# A minibinder against an EF1B guanine nucleotide exchange domain protein

The target is the translation elongation factor EF1B beta/delta subunit guanine nucleotide exchange domain-containing protein.

Target sequence: MFVLGKVLCVMKVFPEDESDLEGLLDRVKKVEGCNTAKIIEYVFGAKVIQASFVTEDGSGRDFETEVSAIQGVSNVQVEEVGLIS

Starting binder sequence: SEIARLEREIARNEREIIRLLNEIAARRGGSASELRSFLAELRARLESAKGSSLRRVRKVYRAARFVFRRIRRKLAAIAAQ

The predicted pose of the binder on its target:
């Protein structure tokens, strides 16, 4: 008998350009499973989005690929993946 | 190899940024401590990624490219004043 836990994925989302970072933030928040998302300071006054996502273990979700495909995203850097329950 | 190519691109960006900083310092002065810290961290992340995979090296490069673009725009704007 399998017991499914929850998986947390934390990432930095790098925009293609910073001109509409709020619009990009809204698009990231619309990903099913998005737990948190906010604009943060990175370096040299540059801003990126830090986001986290939750899904059932074994769901087959690949948040890195999904978020990388969002319009306005140039790169995604996964910071943490782990079981939370 | 692709890793060597990405390393050359990083090195080229570093040289261009240093050239711009030297040009600005000749005219205005300023601190490069944030840049030195960023470059040290970048090299550490790059060495770690090289021990892992090409995919991780590419991600480090893309994050660096994002920052290099910002630095170049900022320095070029200062130099144009």
């Amino acid at each position: 008998m399998f017991v499914l836990g929850k998986v947390l994925c934390v990432m930095k989302v790098f925009p293609e350009d910073e001109s509409d970072l709020e619009g990009l933030l809204d698009r990231v928040k619309k990903v099913e499973g998005c737990n948190t998302a906010k604009i943060i300071e990175y370096v040299f006054g540059a801003k990126v989005i830090q986001a986290s996502f939750v899904t059932e273990d074994g769901s087959g979700r690949d948040f890195e690929t999904e978020v990388s495909a969002i319009q306005g995203v140039s790169n995604v850097q996964v910071e943490e993946v782990g079981l939370i329950s | 190899s692709e890793i060597a190519r990405l390393e050359r691109e990083i090195a080229r960006n570093e040289r261009e940024i240093i050239r711009l900083l030297n040009e600005i310092a000749a005219r205005r002065g300023g601190s490069a401590s944030e840049l030195r810290s960023f470059l040290a961290e970048l090299r550490a992340r790059l060495e770690s990624a090289k021990g892992s995979s090409l995919r991780r090296v590419r991600k480090v490069y893309r994050a660096a490219r994002f920052v290099f673009r910002r630095i170049r725009r900022k320095l070029a704007a200062i130099a144009a004043q």

Every structure and binding outcome here is a computed prediction, not a measurement.

## R70H

Relative to the starting design, R70H makes the predicted interaction much stronger. The start has no reliably modelled binding mode, whereas H70, on the binder's third helix, nestles against target E18 and A46 and hydrogen-bonds to E18 and the backbone of F44 and A46. A compact ring that can donate and accept hydrogen bonds plausibly fits here better than a long arginine. R70H is carried forward.

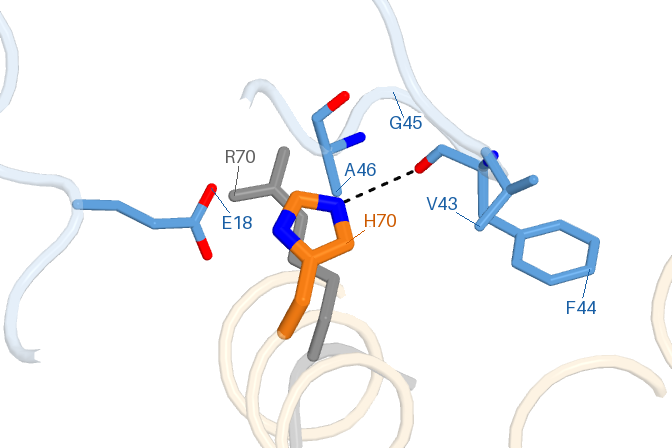
R70H beside target E18 and V43 to A46, with the old side chain gray, the new one orange and target residues blue. In every panel, a dashed line is a polar contact in that particular model; the text follows the consensus of the predictions, so the two can differ.

## K59Q and I71F

The K59Q/I71F form is predicted to grip the target less tightly than the best design so far. On helix 3, Q59 preserves the hydrogen bonds to target N75 and V76 but trades the salt bridge with E64 for a hydrogen bond. F71 touches target F44 as isoleucine does, yet binder L21 loses that ring and binder R73 loses its salt bridge to target E18. Either substitution could be responsible.

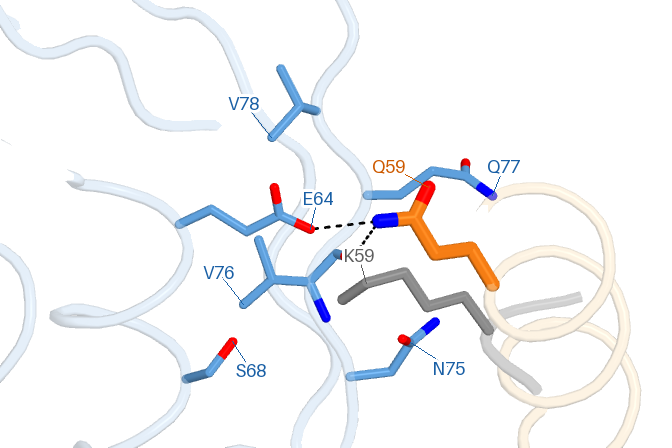
K59Q with target E64, N75 and V76.

## F66W

The computed verdict on F66W is greatly reduced binding. Binder F66, on helix 3, sits among target F14, P15, E18, Y42, A46 and V48. Tryptophan adds a hydrogen bond to the P15 backbone but gives up E18 and Y42, while binder K59, V67 and R73 also lose interactions. The larger ring probably cannot seat itself without shifting the helix.

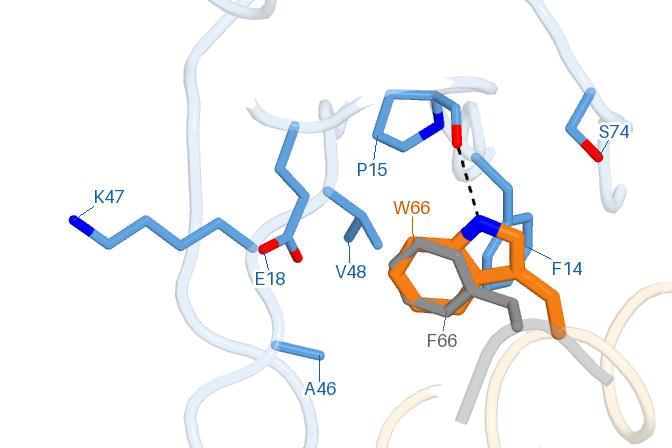
F66W among target F14, P15, A46 and V48.

## K74F

K74F is a predicted loss for binding. Binder K74, late in helix 3, donates a hydrogen bond to the backbone of target F44, whereas phenylalanine can only lean against that residue. Binder L21 and E34 also let go of F44, so the new nonpolar contact seems a poor exchange.

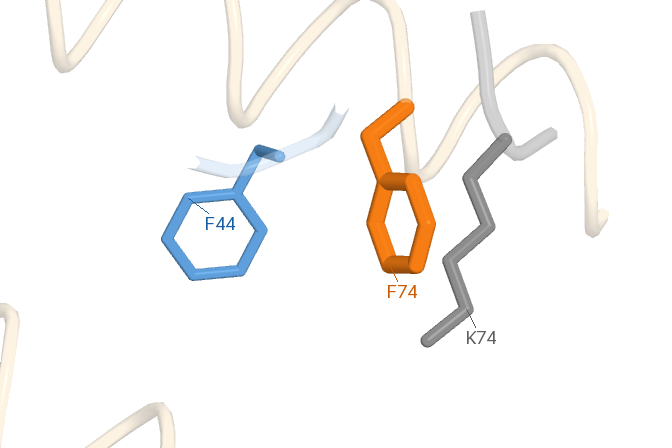
K74F near target F44, with the old binder laid onto the new pose.

## H70E

Carrying H70E, the design is expected to bind far more weakly than the best design so far. Glutamate still touches target E18 and A46 but lacks histidine's hydrogen bonds and brings a negative charge close to E18, which likely repels it. Binder L21 and E34 lose target F44, and new hydrogen bonds from binder R65, R69 and K74 do not compensate.

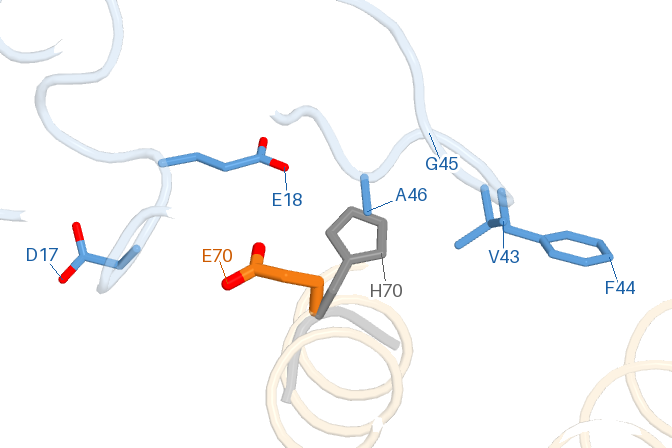
H70E beside target D17, E18, F44 and A46.

## R45T and I71F

Together, R45T and I71F weaken the modelled interaction. On helix 2, R45 grazes target Q77, while the shorter threonine has no lasting partner. F71 maintains contact with target F44, but binder L21 and E34 lose theirs. Both variants containing I71F separate L21 from F44, which suggests crowding, although neither isolates the substitution.

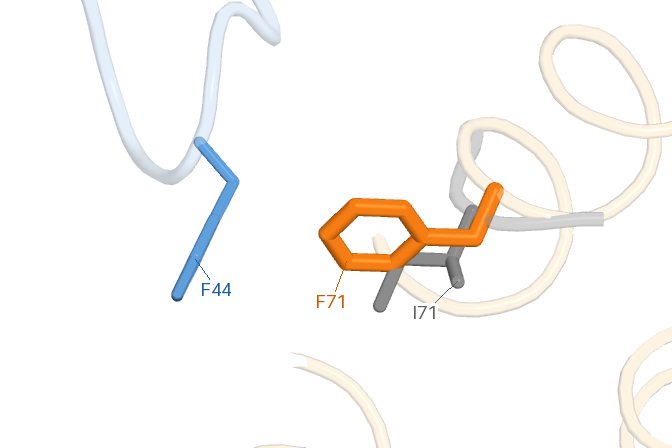
I71F next to target F44.

## E34V and I71Q

The E34V/I71Q form is predicted to hold the target much less tightly. Valine on helix 2 still touches target F44 but cannot make glutamate's hydrogen bond to its backbone. Q71 makes the opposite trade, gaining such a bond and losing isoleucine's nonpolar contact. Binder L21 and V67 also leave F44. The polar and nonpolar roles around this residue appear not to be interchangeable.

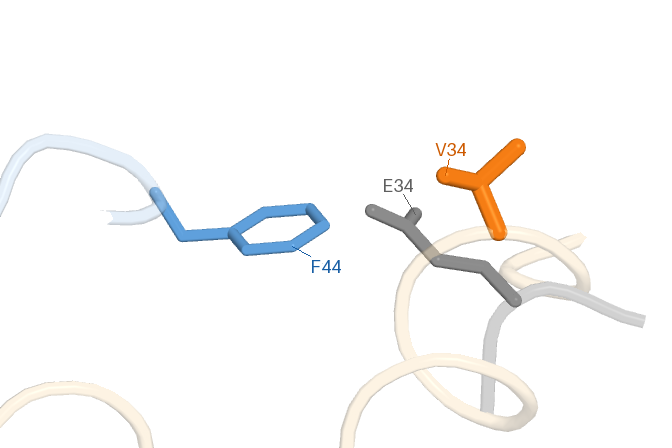
E34V near target F44, with the old binder superimposed on the new pose.

## L21Y

For L21Y, the predicted verdict is sharply reduced binding. L21 reaches from helix 1 to target F44, while tyrosine finds no stable contact, and the salt bridge from binder R56 to target E64 disappears. One possibility is that the hydroxyl is hard to accommodate in this nonpolar spot.

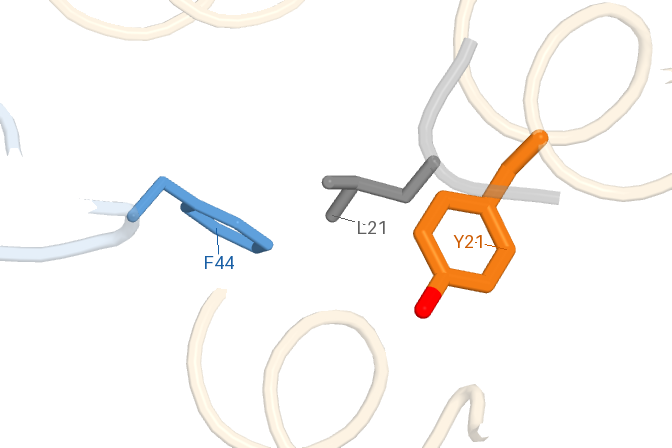
L21Y with target F44.

## F66R

F66R is a large computed loss for binding. Phenylalanine fills the mostly nonpolar patch around target F14, Y42 and V48, but with arginine the binder cannot be placed reliably at all. The cost of burying a charge there is a likely cause.

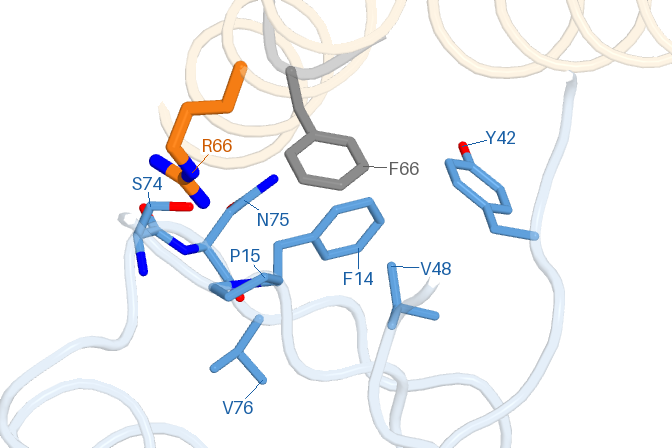
F66R laid onto the earlier design's pose, among target F14, P15, Y42 and V48.

## R69Y and K74R

With R69Y and K74R, both on helix 3, the design is expected to be a much weaker binder. Beforehand, R69 has no persistent target partner and K74 hydrogen-bonds to the backbone of target F44. The variant has no dependable docking arrangement, so contacts cannot show which substitution does the damage.

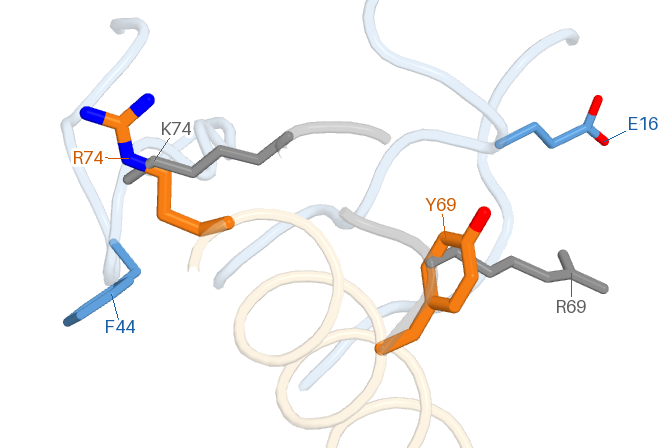
R69Y and K74R with target E16 and F44.

## L21P

Relative to the best design so far, L21P makes the predicted interaction weaker. Proline gives up leucine's contact with target F44 and may distort helix 1, since it lacks a backbone amide hydrogen. Binder H70 picks up contact with F44, but binder R56 loses its salt bridge to target E64.

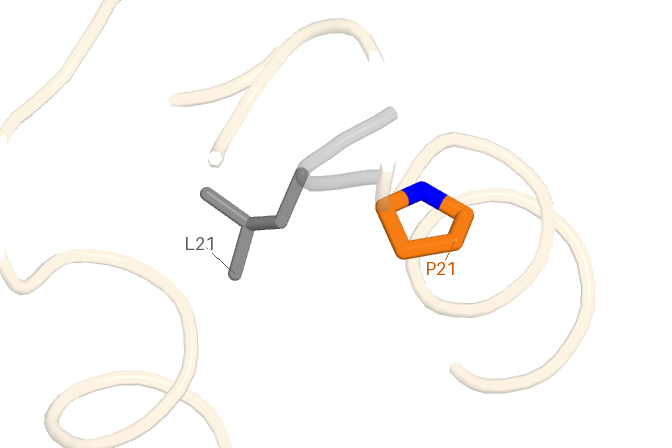
L21P with the old binder laid onto the new pose and no target residue near enough to draw.

## L21F

The L21F form is predicted to grip the target more tightly. Like leucine, phenylalanine rests against target F44, and binder H70 now touches that residue too. Contact between aromatic rings plausibly improves the fit, and the contrast with tyrosine points to the hydroxyl as that variant's problem. L21F joins R70H in the best design so far.

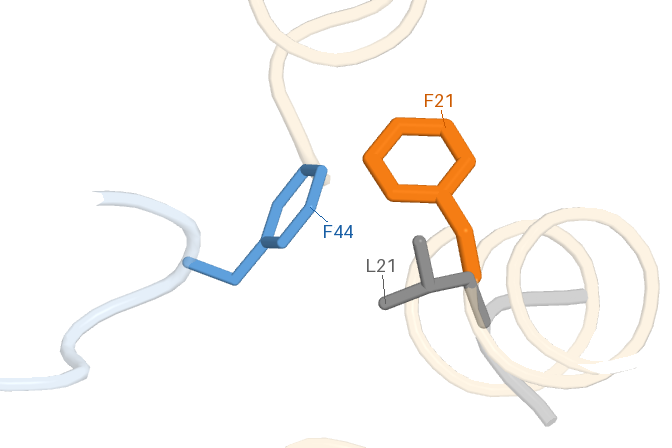
L21F next to target F44.

## E34Y

The modelled verdict on E34Y is much poorer binding. Binder E34 lies against target V43 and F44 and hydrogen-bonds to the F44 backbone. Tyrosine retains only the packing with F44, while binder F21 and V67 lose that residue. The bulky ring may displace its neighbours as well as forfeiting a polar anchor.

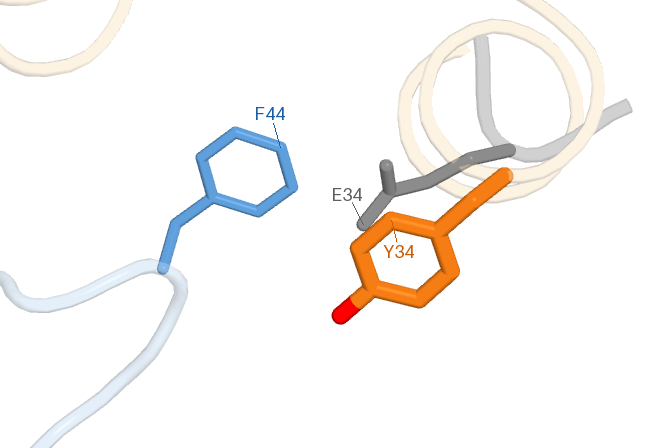
E34Y near target F44, with the old binder overlaid on the new pose.

## K59Y

K59Y is predicted to be roughly binding-neutral. Tyrosine loses the salt bridge to target E64, keeps the main-chain hydrogen bond with N75, and rests against V76 instead of hydrogen-bonding to it. Binder R55 gains a salt bridge to target D62 and a hydrogen bond to T65, perhaps balancing the losses. The design keeps K59.

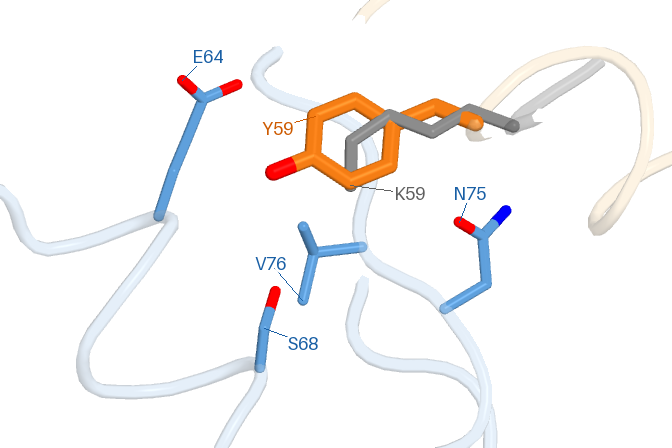
K59Y with target E64, N75 and V76.

## F21I and R62K

Carrying F21I and R62K, the binder is expected to be far weaker than the best design so far. Isoleucine fails to maintain phenylalanine's contact with target F44, and binder E34, F38 and R45 on helix 2 also shed contacts. On helix 3, K62 touches target N75 just as arginine does, so the contacts cast more suspicion on F21I.

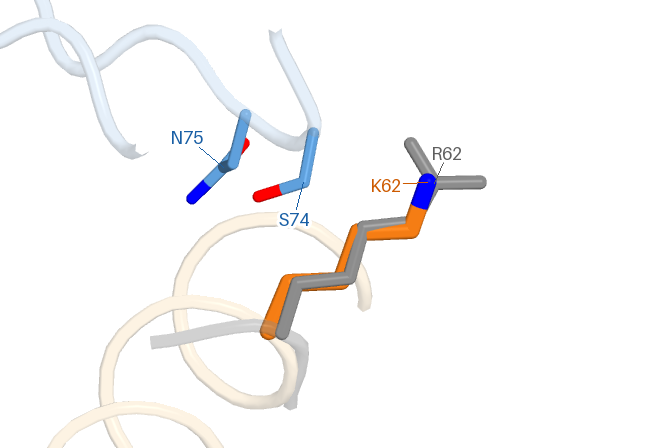
R62K beside target S74 and N75.

## A63I and I71L

A63I and I71L, both on helix 3, together strengthen the predicted interaction. A63 only brushes target F14, N75 and Q77, whereas the larger isoleucine settles against Q77. L71 preserves the contact with target F44. Binder R45 now hydrogen-bonds to Q77, although binder V67 loses target Y42. Better filling of the interface may explain the gain, but neither substitution can be credited alone. Both are carried forward.

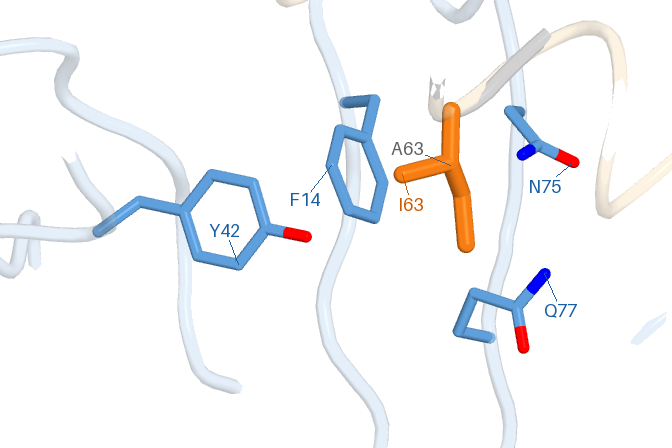
A63I among target F14, Y42, N75 and Q77.

## R62K

The R62K form is predicted to grip the target about as tightly as the best design so far. Either long, positive side chain lies against target N75, and the design keeps R62. This tolerance supports the inference that F21I drives the loss in the earlier pair.

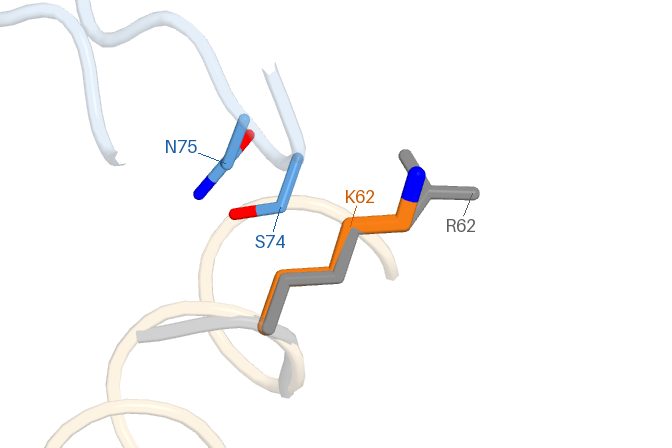
R62K with target S74 and N75.

## The final design and what the target favors

The best design overall carries L21F, A63I, R70H and I71L. It has a confidently modelled interface and is predicted to bind far better than the start.

Final sequence: SEIARLEREIARNEREIIRLFNEIAARRGGSASELRSFLAELRARLESAKGSSLRRVRKVYRIARFVFRHLRRKLAAIAAQ

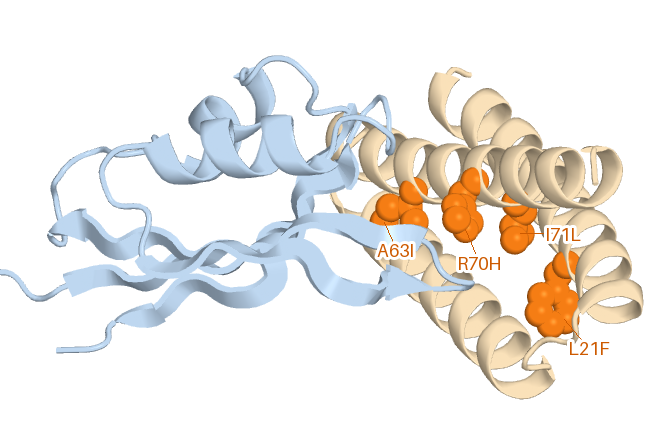
The final complex, with the target pale blue, the binder pale orange and side chains that differ from the start as orange spheres.

The predictions favor phenylalanine at binder position 66, in the patch around target F14, Y42 and V48, and histidine at 70, bonding to target E18 and the nearby backbone. They also favor enclosing target F44 with nonpolar binder residues F21, L35, F38, V67 and L71, while binder E34 and K74 hydrogen-bond to its backbone. Binder I63, favored together with L71, joins R45 in engaging target Q77. Positive binder side chains complement the acidic sites, with R55 and K59 facing target E64 and R73 facing target E18, although position 59 tolerates tyrosine. Arginine and lysine serve about equally at 62.

The models disfavor tryptophan or arginine at binder position 66, arginine or glutamate at 70, and tyrosine, proline or probably isoleucine at 21. They also argue against exchanging the hydrogen bonds at 34 and 74 for aromatic bulk, since a new contact with target F44 can come at the expense of those already surrounding it.